# Nanobody mutations at the surface of a phosphotransferase EIIA

The target is enzyme EIIA of the trehalose- and glucose-specific phosphotransferase system from Lactobacillaceae.

Target sequence, possibly a single domain: MKKAPAGQLTAPVTGHYLPIEQVTDEVFASKAVGDGFAIVPDEMTNTINAPVDGVVSSIFPTKHAILIKTKQGVEVLIHMGIDTVELQGAPFEMQVEADFKVKAGEPLVTIDWAQLKAADKANTIMVVSSNATFTPAEPLPAAVTTDSVIGQFDLSAE

Starting nanobody, numbered sequentially along the chain: QVQLVESGGGLVQAGGSLRLSCAASGFTGTVWRMEWYRQAPGKEREGVAEISSNGHGTRYADSVKGRFTISRDNAKNTVYLQMNSLKPEDTAVYYCNVHEHSLEMPKKDYWGQGTQVTVSA

In silico complex, binder last:
Amino acid sequence: MKKAPAGQLTAPVTGHYLPIEQVTDEVFASKAVGDGFAIVPDEMTNTINAPVDGVVSSIFPTKHAILIKTKQGVEVLIHMGIDTVELQGAPFEMQVEADFKVKAGEPLVTIDWAQLKAADKANTIMVVSSNATFTPAEPLPAAVTTDSVIGQFDLSAE
Amino acid sequence: QVQLVESGGGLVQAGGSLRLSCAASGFTGTVWRMEWYRQAPGKEREGVAEISSNGHGTRYADSVKGRFTISRDNAKNTVYLQMNSLKPEDTAVYYCNVHEHSLEMPKKDYWGQGTQVTVSA
């Protein structure tokens, strides 16, 4: 009856897969923001791509986080770095606007990695949902590219 | 405006029990961690217990393990400290410390005014 989330989740950036429980930020690691995964970027490129098809429903004023809503109603938060709200948008250049339709792999935002380093902010990219359960792909290598399938979100009961 | 109201302190004989509570209100974000600290006269404030947002992650100072239990009621935004087998060394002002998170603002924390616990020999 309800379709599984359209499309698989792909890595938003090239780097290394990190289970959400292993993120150094306790709010994310406890899943208080939601279930999902993280990537530690290798910083060879500076673009963060949509991990899923959907509509950009919100861009936070400080540009450190973007919300995408899938056709099935999964709310997907992409959060760039740890504590990067404190940088007040300085490292981030949006490639999309609210209400844009996006497909997995399309650019969302570019990041100035040097500004994160200068401010001693971790570069971890979190992809989480407050209304879906994350299932990792099998197999799922530790090193991933933006073509890599990471897994899927399925809407939670309730 | 954020308010933390502590209660449950008092005078108790060694071996006795007390239950502290701290009711938290006025947050715009999510309260994701709640803690109890204590400060004895002439000593530094020290952590006693902490509890995660869902109530399952708990940690305790070694000096209180097995005697104290932290719990929370998220519907009331209230954290509790059940203190059993109290010792004179537990005499201190006990403070709650509550951590707020929102995606739009930096993390911040708040402290209560403290409640006195006195354990007589």

All structures and effects described here come from computation, and none has been measured in an experiment.

## Design 1: p.Leu103Phe/p.Glu104Arg

In the binder's CDR3 loop, Leu103 rests against target Val33, Phe60 and Leu77, and its backbone forms a hydrogen bond with target His64. Binder Glu104 also meets Phe60. Replacing them with phenylalanine and arginine is predicted to weaken binding, and the starting design remains the incumbent. The variant cannot be placed reliably on the target. Crowding by the larger ring or the reversal of charge could be responsible.

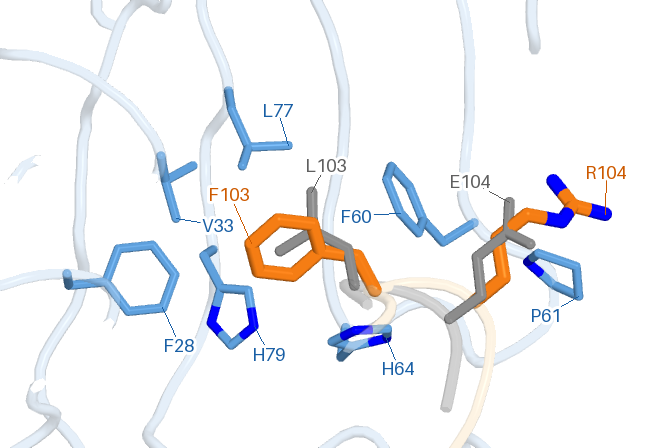
Close-up of p.Leu103Phe/p.Glu104Arg near target Val33, Phe60, His64 and Leu77, with old side chains in gray, new ones in orange and target residues in blue. These views use one predicted model apiece and draw its polar contacts as dashes; the text counts only contacts that most of the models share.

## Design 2: p.His101Tyr

Binder His101, also in CDR3, lies against target Val27. With tyrosine here the modelled interface improves, and this design becomes the incumbent. Tyr101 keeps Val27 and reaches target Val33 as well, suggesting that its larger ring covers more of this hydrophobic patch.

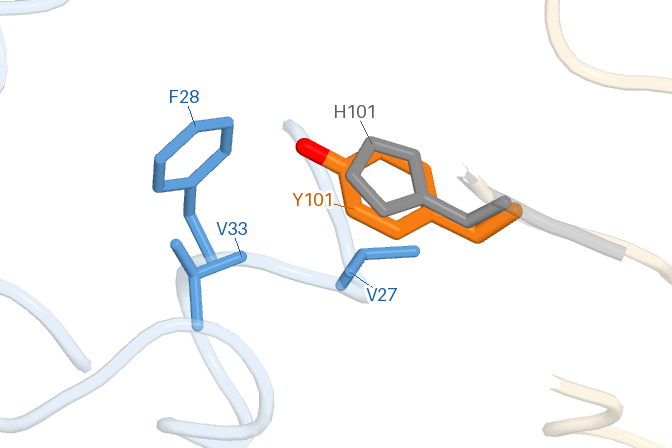
Close-up of p.His101Tyr with target Val27, Phe28 and Val33.

## Design 3: p.Tyr101Ile

Isoleucine replaces the binder tyrosine that spans target Val27 and Val33. The variant is predicted to bind far worse, so Tyr101 stays. No dependable binding arrangement emerges. Hydrophobicity alone seems insufficient, since a short, branched side chain offers neither the reach nor the flat face of the ring.

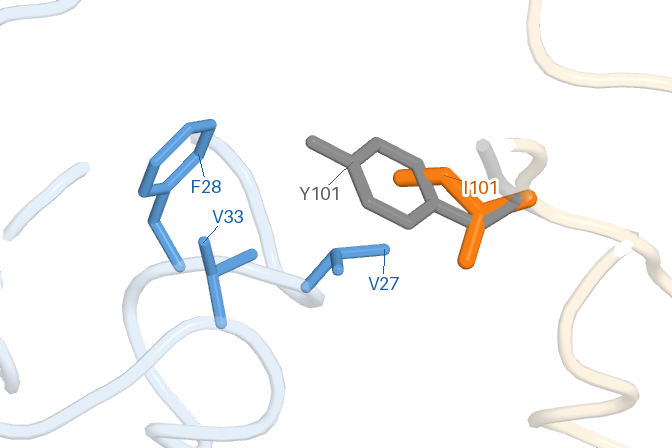
Close-up of p.Tyr101Ile, laid onto the earlier design's pose, with target Val27, Phe28 and Val33.

## Design 4: p.Glu104Phe/p.Lys107Thr

Binder Glu104 contacts target Phe60, while CDR3 Lys107 forms salt bridges with target Asp25 and Asp83 and leans on Val27. The two mutations together are predicted to diminish binding sharply, and neither is kept. The variant's position on the target is uncertain. Threonine is too short and lacks the charge to replace lysine between the aspartates, a plausible cause that this paired change cannot isolate.

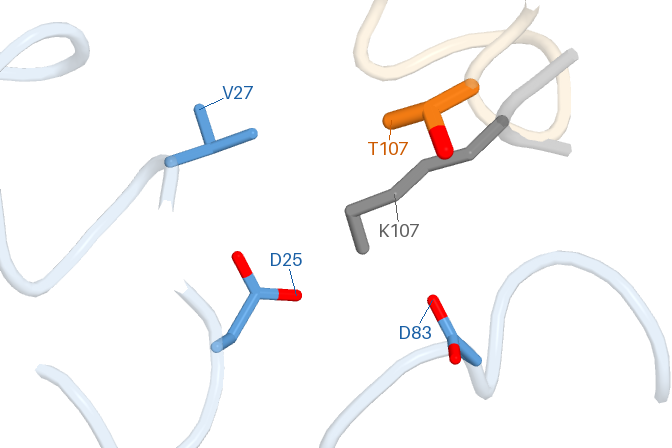
Close-up of p.Lys107Thr with target Asp25, Val27 and Asp83.

## Design 5: p.Ser52Tyr

Ser52, in the binder's CDR2, has no consistent contact with the target. Tyrosine at this position is predicted to boost binding and joins the incumbent. It settles against target Ser30, apparently bridging a gap that serine is too small to cross.

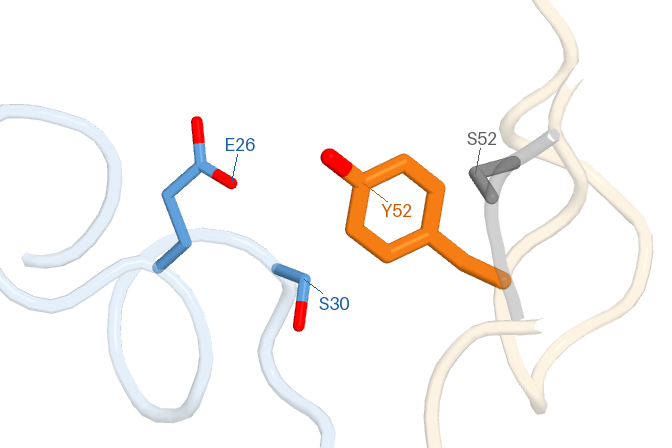
Close-up of p.Ser52Tyr with target Glu26 and Ser30.

## Design 6: p.Thr30Ile/p.Asn54Val

Binder Thr30, in CDR1, makes no lasting contact, and CDR2 Asn54 only grazes target Ser30. Exchanging both for hydrophobic residues is predicted to strengthen binding, and both are carried forward.

Ile30 brushes target Ala32, and Val54 lies against target Lys31, whose long hydrocarbon stem can suit a nonpolar neighbor. Binder Tyr101 gains contact with target Phe28 while giving up a hydrogen bond to the Ala32 backbone. The benefit may come from either mutation or from this adjustment.

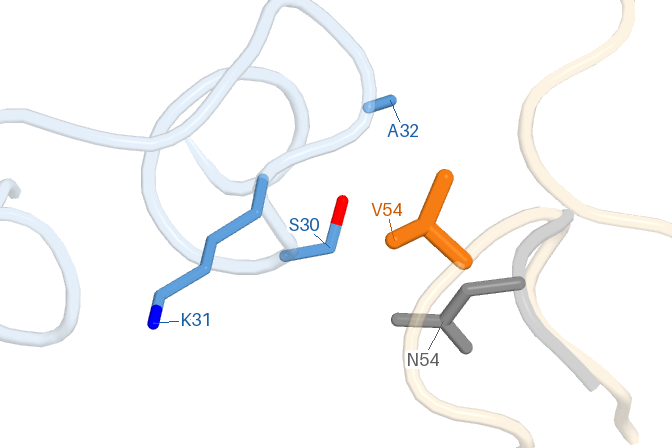
Close-up of p.Asn54Val with target Ser30, Lys31 and Ala32.

## Design 7: p.His99Lys/p.Tyr101His

In CDR3, binder His99 has no stable partner on the target, whereas Tyr101 now covers target Val27, Phe28 and Val33. The modelled interface deteriorates with this pair, leaving the incumbent in place. Lys99 finds no partner either. His101 holds both valines but loses Phe28, although binder Leu103 picks up target Val33. The smaller ring is the likelier cause, in agreement with Design 2.

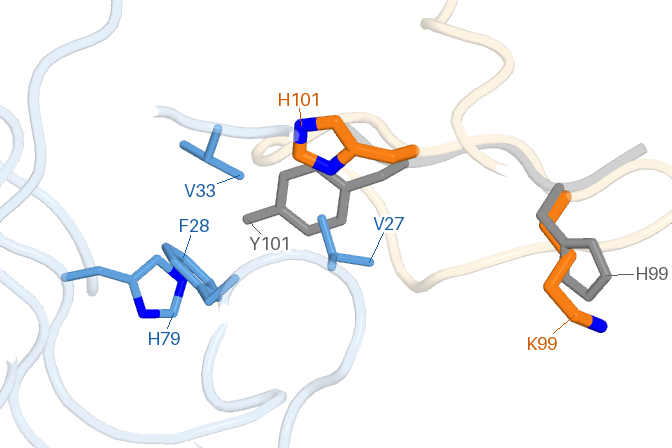
Close-up of p.His99Lys/p.Tyr101His with target Val27, Phe28, Val33 and His79.

## Design 8: p.Tyr101Asn/p.Leu103Arg

Binder Tyr101 sits on target Val27, Phe28 and Val33, and Leu103 on target Phe60 and Leu77, with its backbone bonded to His64. Substituting asparagine and arginine is predicted to weaken binding severely, and both are discarded. The complex has no well-defined arrangement, probably because a small amide and a charged group are poor matches for these nonpolar surfaces.

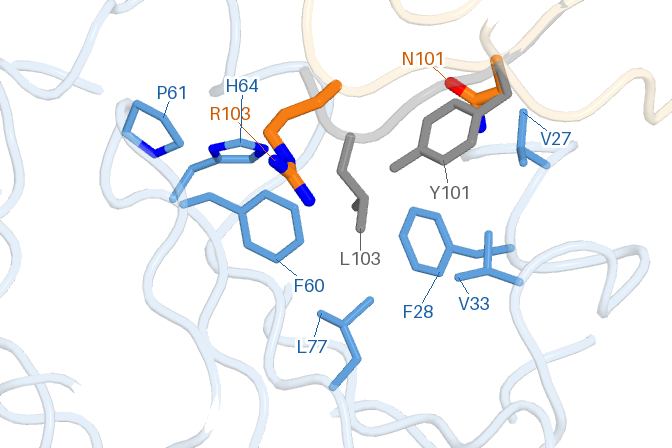
Close-up of p.Tyr101Asn/p.Leu103Arg, laid onto the earlier design's pose, with target Val27, Phe28, Val33, Phe60 and Leu77.

## Design 9: p.Val54Ser/p.Leu103Ala

Binder Val54 contacts target Lys31, and Leu103 contacts target Phe60, Leu77 and, through its backbone, His64. With both side chains shortened, the nanobody is predicted to bind worse, so the incumbent stands.

Ser54 trades Lys31 for a hydrogen bond to the backbone of target Ser30. Ala103 retains Phe60 and the His64 bond but falls short of Leu77. The new polar contact seems not to repay the lost nonpolar ones.

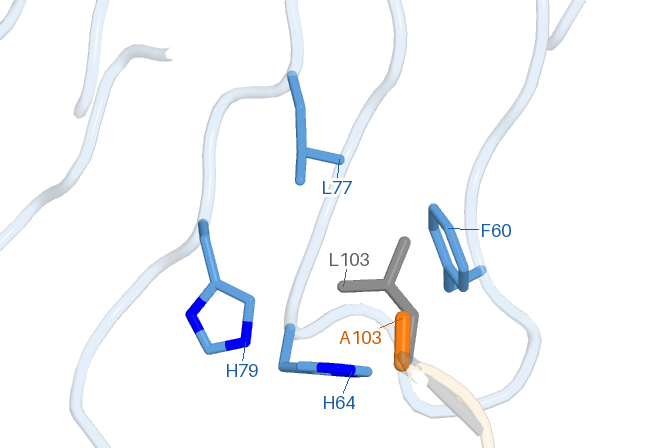
Close-up of p.Leu103Ala with target Phe60, His64, Leu77 and His79.

## Design 10: p.Glu104Pro

Proline takes the place of binder Glu104, which lies against target Phe60. This mutation is predicted to diminish binding greatly and is not retained. No trustworthy placement is found. Proline restricts the backbone and removes its amide hydrogen, which may distort CDR3 just beside the bond from Leu103 to target His64.

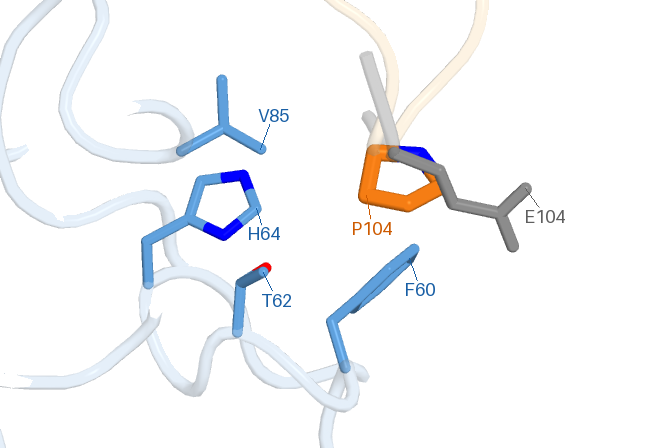
Close-up of p.Glu104Pro with target Phe60, Thr62, His64 and Val85.

## Design 11: p.Glu104Phe/p.Met105Tyr

Binder Glu104 meets target Phe60, and its neighbor Met105 just skims target Val85. With aromatic residues at both positions the modelled interface improves, giving a new incumbent.

Phe104 contacts target Pro61 as well as Phe60, while Tyr105 remains marginal at Val85. A phenyl ring should suit this surface better than a carboxylate, though a contribution from Tyr105 cannot be excluded. The result also casts further suspicion on the loss of Lys107 in Design 4, which shares p.Glu104Phe.

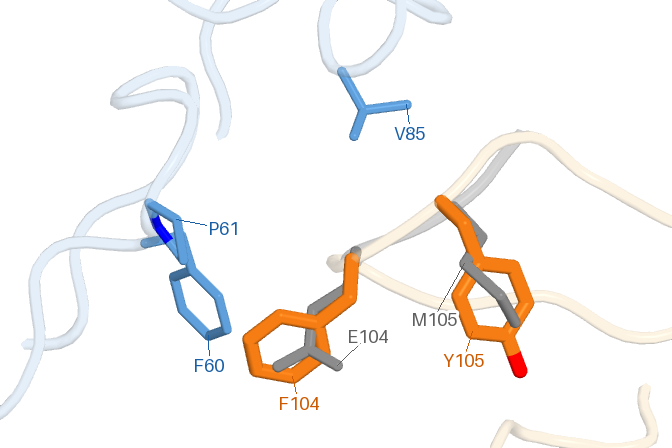
Close-up of p.Glu104Phe/p.Met105Tyr with target Phe60, Pro61 and Val85.

## Design 12: p.Val48Leu/p.Asp109Ser

Neither Val48 in the binder's framework nor Asp109 in CDR3 engages the target consistently. Predicted binding is essentially unchanged by the two mutations, and the incumbent is retained. Leu48 and Ser109 likewise stay out of contact, which probably explains the indifference.

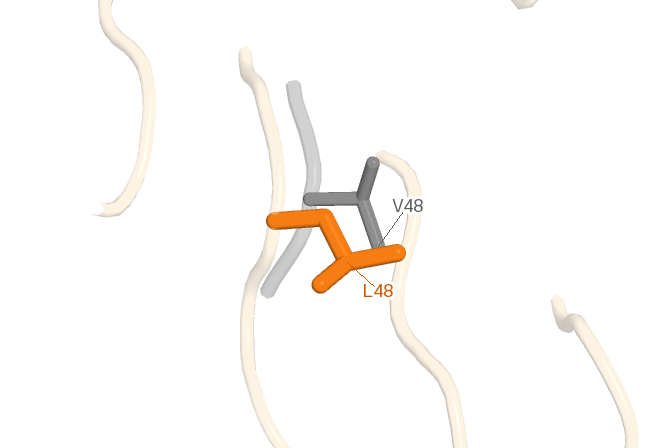
Close-up of p.Val48Leu/p.Asp109Ser at position 48, with no target residue near enough to draw.

## Design 13: p.Val48Leu

Binder Val48, which lies away from the interface, now changes alone. The modelled interface is about as good as before, and valine stays. Leucine makes no target contact, and the framework appears to tolerate its extra carbon.

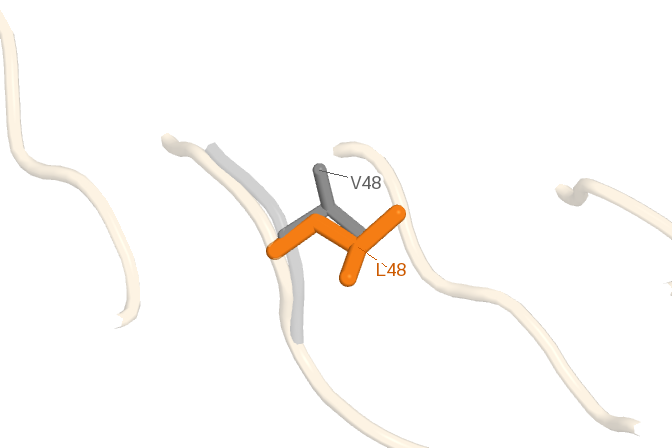
Close-up of p.Val48Leu, with no target residue within drawing range.

## Design 14: p.Leu103Ala/p.Phe104Leu

Binder Leu103 touches target Phe60 and Leu77 and bonds through its backbone to His64, while Phe104 covers target Phe60 and Pro61. The smaller pair is predicted to weaken binding and is set aside. Leu104 keeps both partners, but Ala103 again loses Leu77 while preserving Phe60 and the hydrogen bond. The repeated loss suggests that leucine's length matters at 103, although the missing ring at 104 may also count.

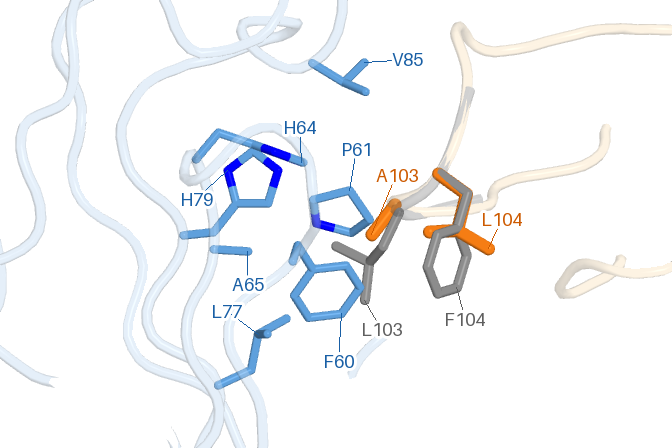
Close-up of p.Leu103Ala/p.Phe104Leu with target Phe60, Pro61, His64 and Leu77.

## Design 15: p.Tyr101Asn/p.Tyr105Leu

In the incumbent, binder Tyr101 lies across target Val27, Phe28 and Val33 and also forms a hydrogen bond with target His79. Tyr105 only brushes target Val85. The modelled interface deteriorates markedly when both are replaced, so both tyrosines remain.

Asn101 retains only Val27, and Leu105 is as peripheral as its predecessor. Binder Leu103 leaves target Phe60 for Phe28 and Val33, and binder Pro106 gains target Val85. Farther off, binder Arg33 loses its salt bridge to target Glu26, and binder Tyr52 parts from target Ser30. The ring at 101 therefore seems to help position the whole nanobody.

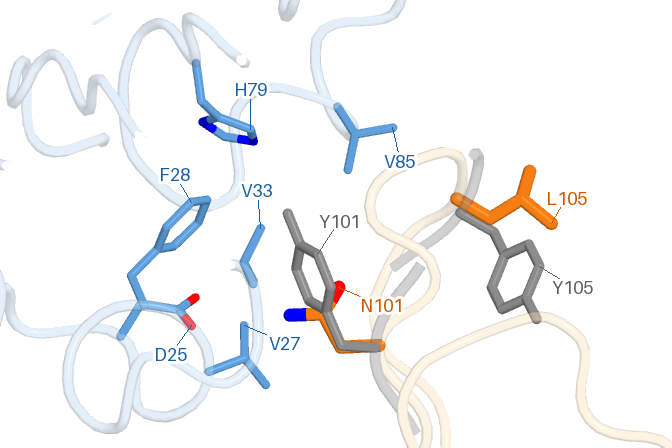
Close-up of p.Tyr101Asn/p.Tyr105Leu with target Val27, Phe28, Val33, His79 and Val85.

## Design 16: p.Ile30Val/p.Phe104Ile

Binder Ile30 lightly touches target Ala32, and Phe104 rests on target Phe60 and Pro61. The variant is predicted to bind worse than the incumbent and is dropped.

Val30 has no persistent contact, and Ile104 reaches Phe60 but not Pro61. Binder Tyr101 leaves target Phe28 for Ala32, bonding to its backbone, while binder Pro106 gains target Val85. Reduced coverage of Pro61 and Phe28 may explain the decline, but the mutations cannot be judged separately.

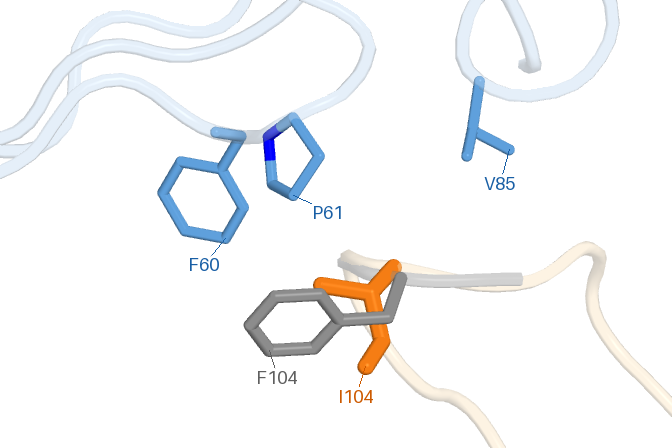
Close-up of p.Phe104Ile with target Phe60, Pro61 and Val85.

## Design 17: p.Tyr52Arg/p.Tyr101His

Binder Tyr52 contacts target Ser30, and Tyr101 engages target Val27, Phe28, Val33 and His79. This combination is predicted to diminish binding substantially, and the incumbent holds.

Arg52 forms a salt bridge with target Glu26, but binder Trp32 and Arg33 both lose that residue. His101 keeps only Val27 and adds a hydrogen bond to target Asp25. Binder Leu103 gains target Phe28, while Phe104 slips off target Pro61. The new polar links appear to displace existing contacts rather than add to them.

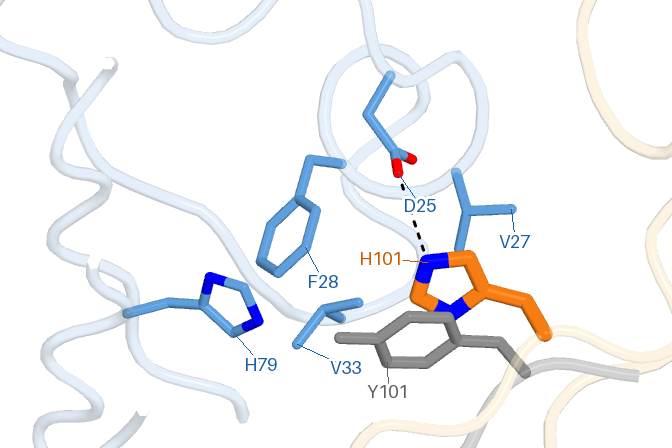
Close-up of p.Tyr101His with target Asp25, Val27, Phe28, Val33 and His79.

## Design 18: p.Asp109Ser

Binder Asp109, which has no regular target partner, is mutated alone. The change is predicted to leave binding much the same and is not adopted. Ser109 also stays clear of the target. Binder Val54 regains a contact with target Lys31 that the incumbent's model lacks, without evident benefit.

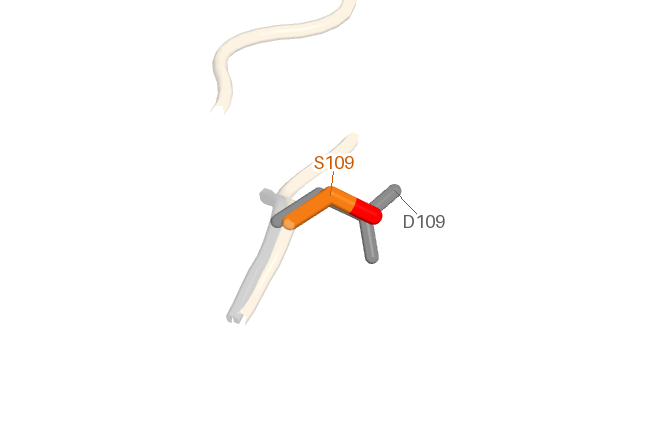
Close-up of p.Asp109Ser, with no target residue close enough to appear.

## The final design and the target's preferences

Design 11 is the best overall. It carries p.Thr30Ile/p.Ser52Tyr/p.Asn54Val/p.His101Tyr/p.Glu104Phe/p.Met105Tyr, has a confidently modelled interface and is predicted to bind far better than the starting nanobody.

Final sequence: QVQLVESGGGLVQAGGSLRLSCAASGFTGIVWRMEWYRQAPGKEREGVAEIYSVGHGTRYADSVKGRFTISRDNAKNTVYLQMNSLKPEDTAVYYCNVHEYSLFYPKKDYWGQGTQVTVSA

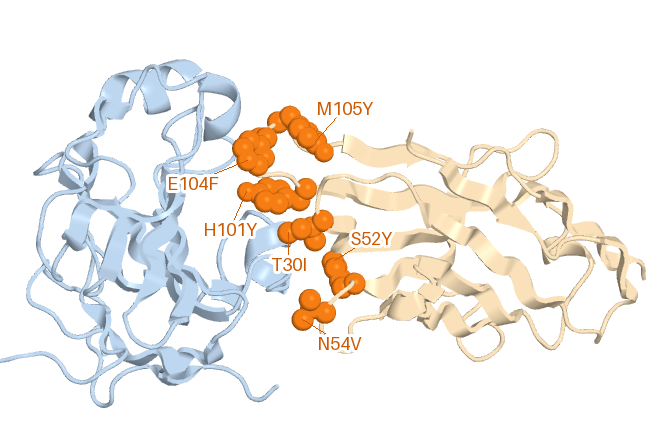
The whole final complex, with the target in pale blue, the binder in pale orange and side chains that differ from the start as orange spheres.

The predictions favor a CDR3 that lays large nonpolar side chains across the target's hydrophobic patch. Tyrosine is preferred at binder position 101, where it covers target Val27, Phe28 and Val33 and bonds to His79. Leucine suits 103, reaching target Phe60 and Leu77 while its backbone bonds to His64. At 104, phenylalanine against target Phe60 and Pro61 is favored, though only on the evidence of paired mutations.

Around this core, the models favor positive charges facing the target's acidic residues: binder Lys107 at Asp25 and Asp83, and binder Arg33 at Glu26. Tyrosine at 52 usefully extends the interface to target Ser30. Binder Trp32, against target Glu26 and Val27, and Pro106, against target Glu86, also contribute contacts, but like Arg33 they are untested by mutation. The individual value of binder Ile30, Val54 and Tyr105 is unresolved, and the changes at 48 and 109 make little difference.

The predictions argue most directly against smaller side chains at 101 and proline at 104. Paired mutations also caution against alanine, phenylalanine or arginine at 103, arginine at 52 or 104, and the loss of Lys107. In these models, a new hydrogen bond or salt bridge does not make up for disturbing the hydrophobic core.